Researcher: The target is DNA protection during starvation protein: MVRKSREIVDLDVDELIDDLNKALADEWLAFYQYWVGAKVIEGPMRVIVEPELKEHAEEELEHAEKLADRISQLGGDPLLEPSKWFEETNCGYSAPEDSHVRPILEQNIEGERCAIDTYKELIDKVKGKDEVTRALLLDILKDELEHEEELADFKDDMNMMGYTHGNK

The starting nanobody is: QVQLQESGGGLVQPGGSLRLSCAASGSDLIFDLMGWYRQAPGKQRELVAAITFTGRTAYADSVKGRFTISRDNAKNTVYLQMNSLKPEDTAVYYCTAYTEPIDEEYWGQGTQVTVSS

Modelled complex:
């Protein structure tokens, strides 16, 4: 029996499920990258940056849940094996081998920028053809734009070094 | 040489308030982070609050809602307003300052805060 959720989608639903599963892989790897980054970050700036990494990790997990629910609604299966995350990811994974605040910020900024590009492309692909999926992807894209802005702001704040205090 | 001068500590009754100050001198450095740590007898030193040059803050869960950190960048000074003090807040409070490009952390000598009936 063809479900109505598939009937109202004006593109190849199996191809859409594949694209959503690639985004799901991206979200799981981004979750882990943020989560482990928060565990290993060192130095005095940790007190400011670690809570943000944890919050971002929680939000990436929420994105994964939304994507998996949509995949199931379209009659597909979310990726069943974690090993498939590395095969299907659009954006990859960057281990926090350097625990200093700056490289951790930089690798997560890179991840967010890739995620933004990936979601923008998928949003354009479904526009006018699956508005339910488009709405979901727009909500996620808003979060990813906020994530990139927050990380970039931390990095830019540290680039303000060299100012002297006192009268200007 | 960077010097951090703390002031404002003392003895206070439970429910009372204190305001700690810490001025940095001896350098033209801009500090990315200034903050307060505390150490009670027999305990590990712990973060109390921190504030970046641009005003982002972090607080220990045990002080949220009671303590407020602020800074005056022109005076290179950080403040800690401590309200609703509890005996558990009794500790030596240390001022810290950090700048990422040099990757150096500076510490004050500490000021005693005692909350007792």
């Amino acid at each position: 029996m063809v479900r109505k959720s598939r009937e109202i989608v004006d593109l190849d639903v199996d191809e859409l499920i594949d694209d959503l599963n690639k985004a799901l892989a991206d979200e799981w790897l981004a979750f882990y990258q943020y989560w482990v980054g928060a565990k290993v970050i060192e130095g005095p700036m940790r007190v400011i940056v670690e809570p943000e990494l944890k919050e971002h990790a929680e939000e990436e997990l929420e994105h994964a849940e939304k994507l998996a629910d949509r995949i199931s609604q379209l009659g597909g299966d979310p990726l069943l094996e974690p090993s498939k995350w590395f095969e299907e990811t659009n954006c990859g994974y960057s281990a926090p081998e350097d625990s200093h605040v700056r490289p951790i910020l930089e690798q997560n900024i890179e991840g967010e920028r890739c995620a933004i590009d990936t979601y923008k492309e998928l949003i354009d692909k479904v526009k006018g053809k699956d508005e339910v999926t488009r709405a979901l992807l727009l909500d996620i894209l808003k979060d990813e734009l906020e994530h990139e802005e927050e990380l970039a702001d931390f990095k830019d704040d540290m680039n303000m070094m060299g100012y002297t205090h006192g009268n200007k | 040489q960077v010097q951090l001068q703390e002031s404002g500590g003392g003895l206070v009754q439970p429910g009372g308030s204190l305001r700690l100050s810490c001025a940095a001198s001896g350098s033209d450095l801009i500090f990315d982070l200034m903050g307060w740590y505390r150490q009670a007898p027999g305990k590990q030193r712990e973060l109390v609050a921190a504030i970046t040059f641009t005003g982002r803050t972090a607080y220990a869960d045990s002080v949220k809602g009671r303590f407020t950190i602020s800074r005056d960048n022109a005076k290179n000074t950080v403040y800690l307003q401590m309200n609703s003090l509890k005996p558990e807040d009794t500790a030596v409070y240390y001022c810290t300052a950090y700048t990422e490009p040099i990757d150096e952390e500076y510490w004050g000598q500490g000021t005693q805060v005692t909350v007792s009936s």

Modeller: All structures and effects here are computed predictions of the binding interface, not measurements.

Researcher: With residues numbered sequentially along each chain, the first design makes the edit D28Q in CDR1, where the aspartate only grazes target H165. What happens?

Modeller: It ranks about the same, so the starting nanobody remains the parent sequence. The glutamine finds no lasting contact, and losing such a marginal one probably costs little.

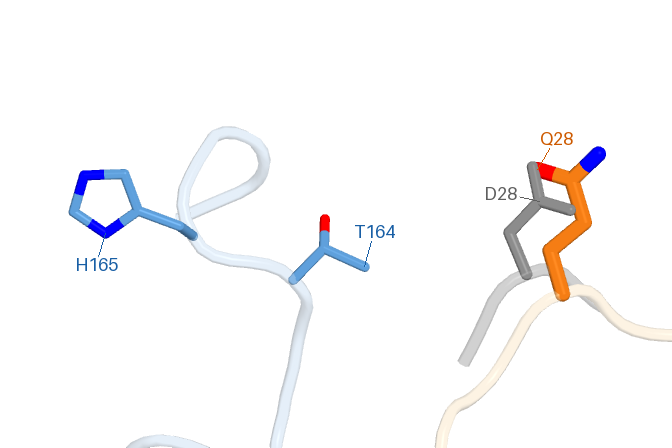
D28Q is shown with target T164 and H165, with the old side chain gray, the new one orange and target residues blue. In every panel, a dashed line is a polar contact in that particular model; only those that persist from model to model count as bonds in the text.

Researcher: In CDR3, binder E100 lies against target H100 and M158 and forms a salt bridge with R102. What does E100L do?

Modeller: It is predicted to boost binding and becomes part of the parent sequence. The leucine gives up the salt bridge and rests against target M45 and M158. These methionines offer a nonpolar surface, and covering it plausibly repays the lost charge pair.

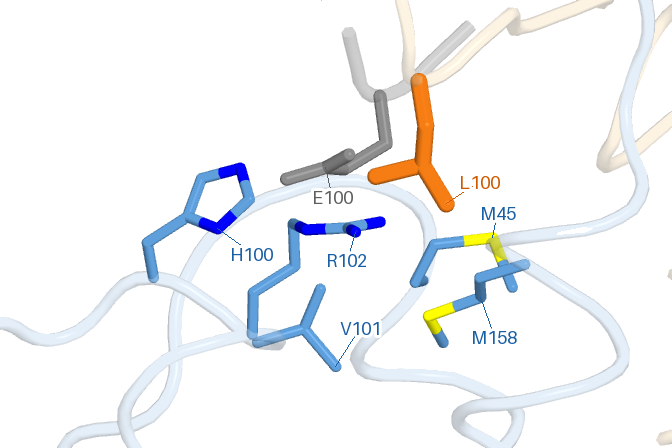
E100L is shown with target M45, H100, R102 and M158.

Researcher: Next door, binder P101 now touches target Y163. How does P101L fare?

Modeller: The predicted effect is neutral, and the proline stays. Leucine meets target G162 instead of Y163, which looks like an even trade along the same loop.

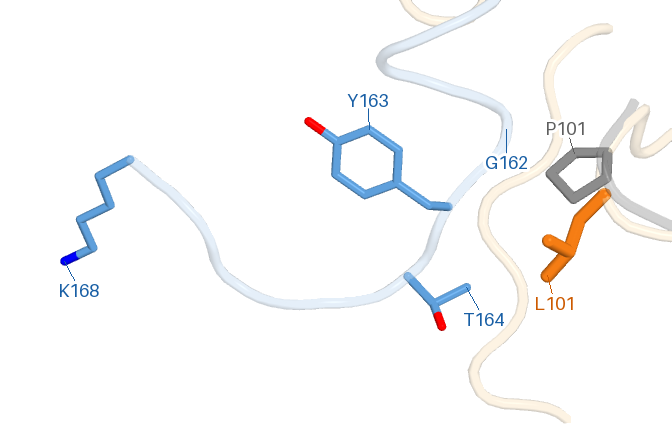
P101L appears beside target G162, Y163 and T164.

Researcher: What about D32N in CDR1, where the aspartate sits against target M161?

Modeller: That design ranks worse and is set aside. The asparagine still touches M161. Elsewhere, binder R56 leaves target I48 and forms a salt bridge with D153, while binder A58 picks up I48. These shifts don't clearly explain the decline.

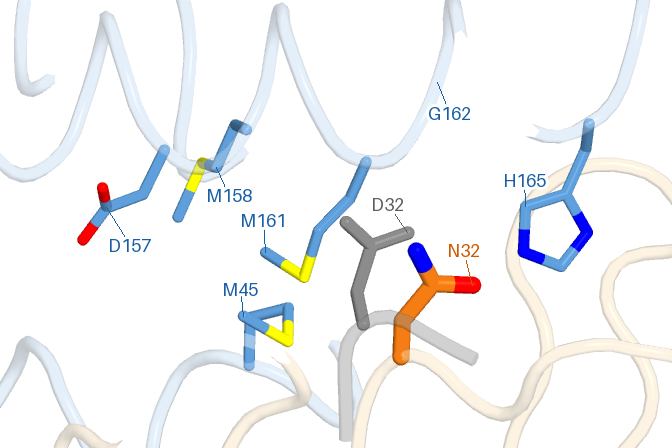
D32N is shown with target D157, M158 and M161.

Researcher: Suppose D32N and P101L come together, replacing the residues that touch target M161 and Y163, respectively?

Modeller: Together they are expected to help, and both enter the parent sequence. Binder N32 now hydrogen bonds to the backbone of target D157 and M160, while binder L101 lies against target M161 and G162. Binder D28 also gains backbone hydrogen bonding with target T164, and binder I30 reaches target M160, although binder F53 loses M161.

Neither edit helps alone, so the gain belongs to the pair. Perhaps the leucine favors an arrangement of the target loop that offers backbone carbonyls to asparagine, whose amide can donate hydrogen bonds as a charged aspartate cannot.

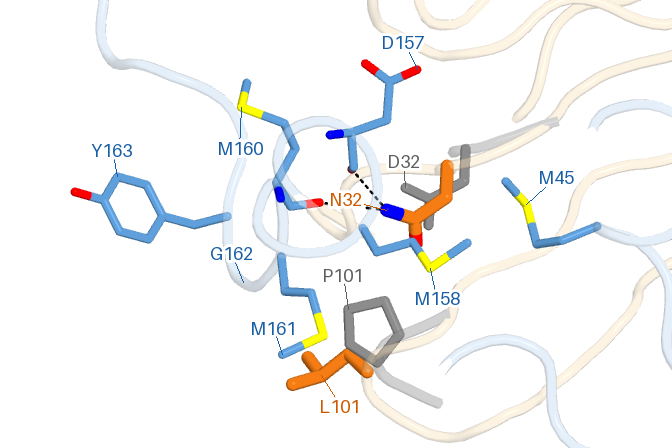
D32N and P101L appear with target D157, M160, M161 and G162.

Researcher: In CDR2, binder R56 forms a salt bridge with target D153 and leans on F154, while binder A58 just brushes target V47 and I48. What comes of R56I with A58N?

Modeller: The ranking hardly moves, and neither edit is kept. Isoleucine contacts target I48, D153 and F154, and asparagine hydrogen bonds to the backbone of target V47. The gains may be offset by losing the salt bridge, binder L33's contact with target P44, and binder D103's hydrogen bond to target H100.

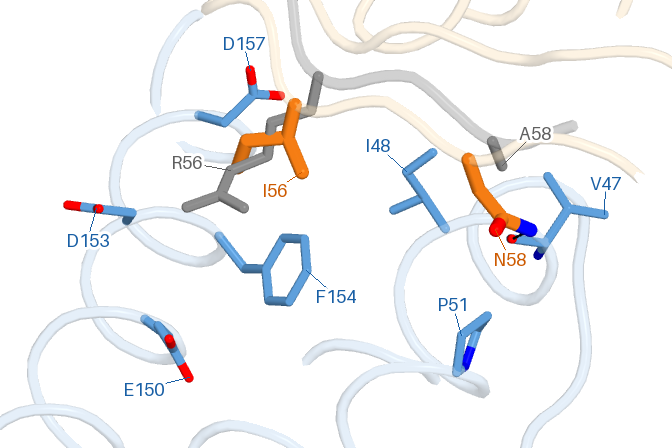
R56I and A58N are shown with target V47, I48, D153 and F154.

Researcher: Binder T52, also in CDR2, touches target I48 and hydrogen bonds to D157. What is the prediction for T52W?

Modeller: It is predicted to diminish binding sharply, so threonine stays. Tryptophan reaches target M45, F154 and D157 and still hydrogen bonds to D157. However, binder D28 loses its backbone bonding with target T164, and binder I30 loses target M160. The bulky ring probably shifts the fit enough to loosen CDR1, despite the added local contact.

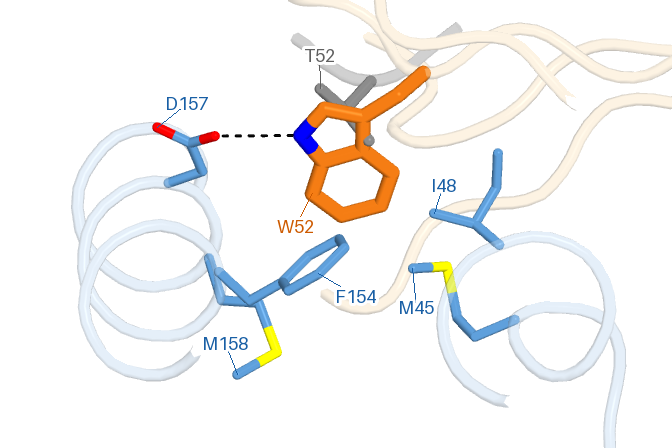
T52W is drawn with target M45, I48, F154 and D157.

Researcher: How about R56F, replacing the arginine that pairs with target D153 and touches F154?

Modeller: The predicted effect is positive, and R56F joins the parent sequence. The ring lies against target D153, F154 and D157. Binder I30 gains target M161 as binder L101 loses it, and binder N32 switches a backbone partner from target D157 to M158. A flat aromatic face may suit this helix surface better than a flexible charged chain. Isoleucine brings no gain here, but it comes with A58N, so that comparison is imperfect.

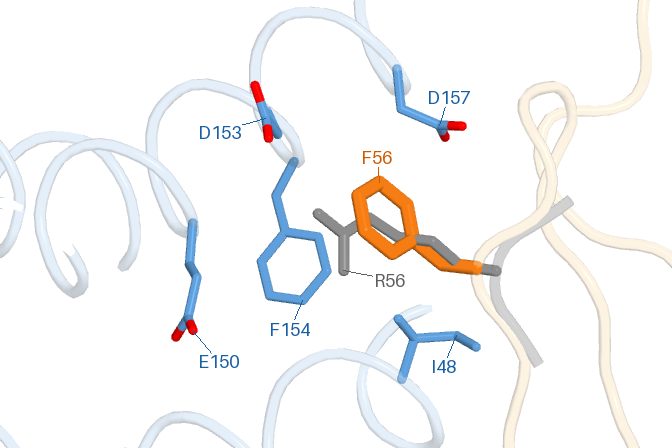
R56F appears with target D153, F154 and D157.

Researcher: Binder Y98 in CDR3 rests on target P44 and M45. What follows from Y98V?

Modeller: This edit is expected to hurt and is dropped. Valine keeps P44 but loses M45, and binder E105 also slips away from target P44. The shorter side chain seems unable to span the surface that tyrosine covers.

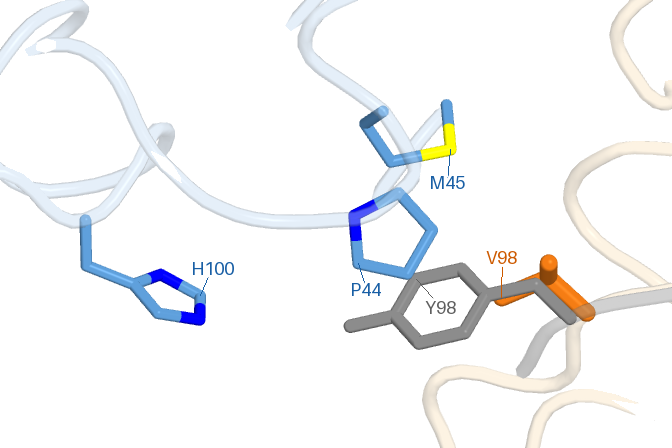
Y98V is shown beside target P44 and M45.

Researcher: Binder L100 contacts target M45 and M158. How does L100F compare?

Modeller: It ranks worse, so the parent sequence keeps leucine. Phenylalanine retains both methionines and adds target H100, V101 and M161, so the contacts alone don't explain the result. The larger, rigid ring may crowd a space that leucine fits comfortably.

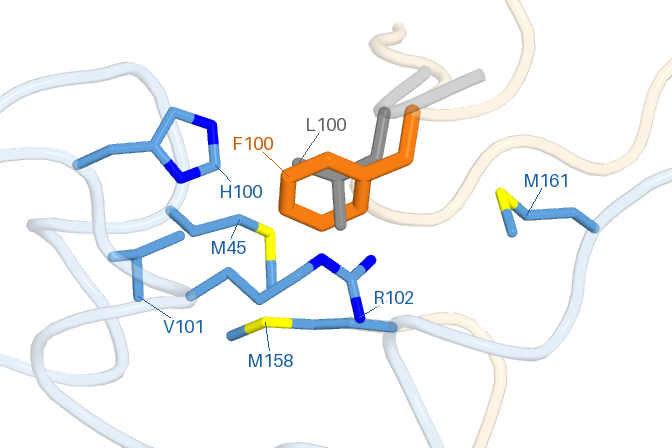
L100F is drawn with target M45, H100, V101, M158 and M161.

Researcher: Further along CDR3, binder E105 touches target P44. Does E105N change anything?

Modeller: Predicted binding is essentially unchanged, and glutamate stays. Asparagine touches the same proline, suggesting that this contact doesn't depend on a negative charge.

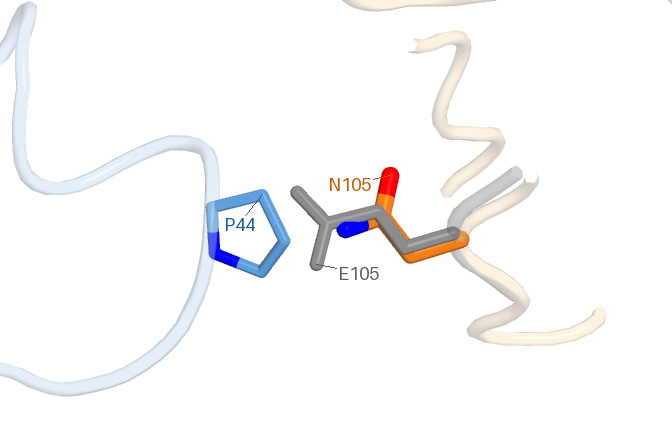
E105N appears next to target P44.

Researcher: The next design combines D28I and N32D. Binder D28 touches target Y163 and H165, hydrogen bonds to H165, and pairs backbone to backbone with T164. Binder N32 bonds to the backbone of target M158 and M160. What is the outcome?

Modeller: The predicted effect is negative, and neither edit carries forward. Isoleucine has no stable contact, and the aspartate at 32 only skims target M45, D157 and M158. Binder I30 also loses target Y163, and binder L101 loses target G162. Lost hydrogen bonding along the target loop is the likely cause, but the blame can't be assigned to either edit alone.

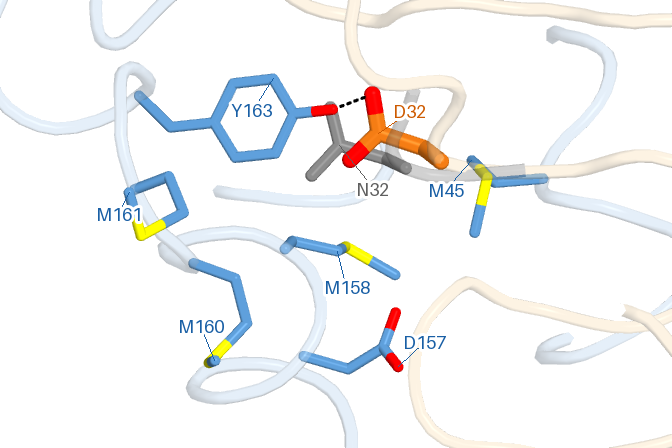
N32D is shown with target M45, D157, M158 and M160.

Researcher: What about L29V in CDR1, where leucine sits against target Y163?

Modeller: It ranks level with the parent sequence, which keeps leucine. Valine also reaches Y163, so the smaller nonpolar side chain appears sufficient.

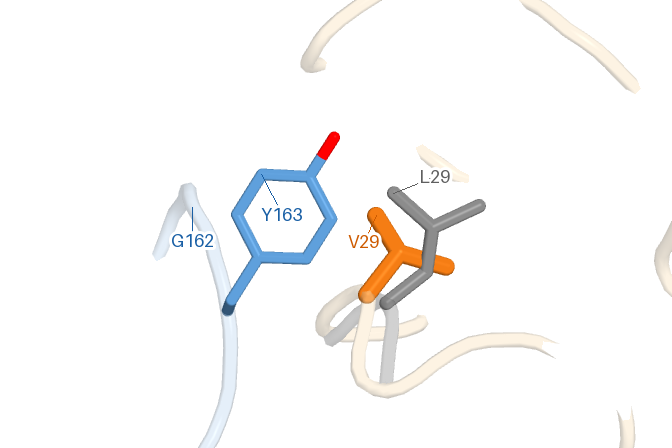
L29V is drawn beside target G162 and Y163.

Researcher: Binder T54 in CDR2 rests against target D157, with both side-chain and backbone hydrogen bonding. What does T54L bring?

Modeller: It is expected neither to help nor to hurt, and isn't adopted. Leucine keeps the backbone bond and the contact with D157, and extends to target M160. That added nonpolar contact may make up for the missing hydroxyl.

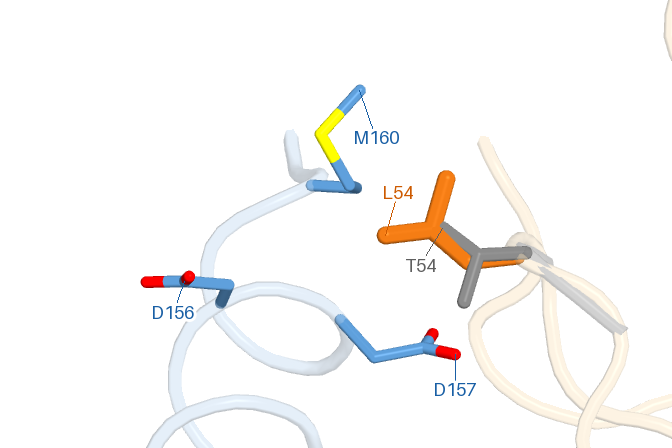
T54L appears with target D157 and M160.

Researcher: In CDR3, binder L101 touches target G162. How does L101F rank?

Modeller: About the same, so leucine remains. Phenylalanine covers target M161 as well as G162, but the extra contact brings no evident benefit.

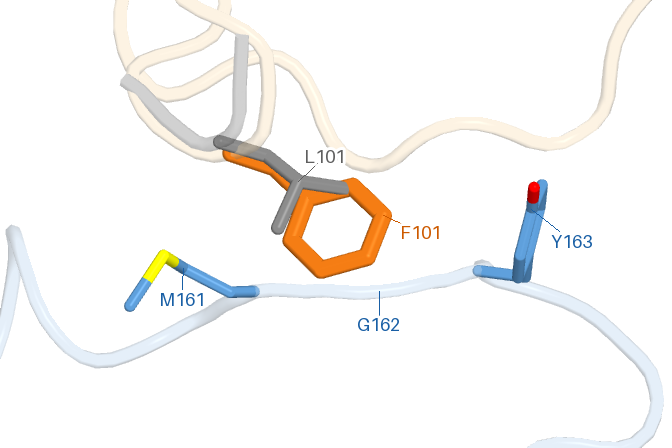
L101F is shown with target M161 and G162.

Researcher: And F53Y in CDR2, where the ring lies against target M160?

Modeller: The predicted effect is negligible, and the parent sequence stands. Tyrosine meets the same methionine, and its hydroxyl apparently finds no partner on the target.

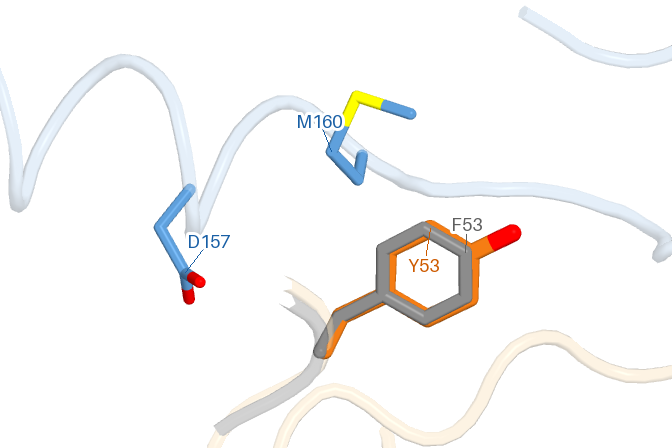
F53Y is drawn with target D157 and M160.

Researcher: Which design is best overall?

Modeller: The one carrying D32N, R56F, E100L and P101L. It ranks far better than the starting nanobody, and its interface is predicted with confidence.

Its sequence is: QVQLQESGGGLVQPGGSLRLSCAASGSDLIFNLMGWYRQAPGKQRELVAAITFTGFTAYADSVKGRFTISRDNAKNTVYLQMNSLKPEDTAVYYCTAYTLLIDEEYWGQGTQVTVSS

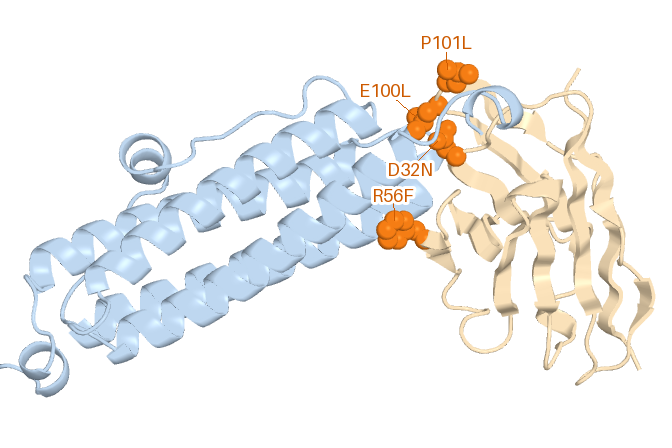
The whole final complex is shown with the target pale blue, the binder pale orange and side chains that differ from the start as orange spheres.

Researcher: What does this target want from a binder?

Modeller: The predictions favor well-sized nonpolar side chains on its helices, combined with hydrogen bonds along its backbone from M158 to T164.

For the nonpolar part, binder L33 and Y98 cover target P44 and M45, and binder framework residue L47 meets target V47. Binder position 100 does best with leucine against target M45 and M158, and binder position 56 with phenylalanine beside target F154. Both outrank the charged residues that form salt bridges there.

For the polar part, the predictions favor asparagine at binder position 32, provided 101 is leucine or phenylalanine rather than proline. Binder D28 and I30 pair with the backbone of the target loop, while binder T52 and T54 hydrogen bond to target D157. Binder positions 29, 53, 54 and 105 tolerate the edits tried, without improving.

The predictions argue against tryptophan at binder position 52, phenylalanine at 100, shrinking 98 to valine, and removing the hydrogen bonding at 28 and 32 together. Touching more of the target doesn't reliably raise a design's rank, and an edit that ranks worse alone can still help with a suitable partner.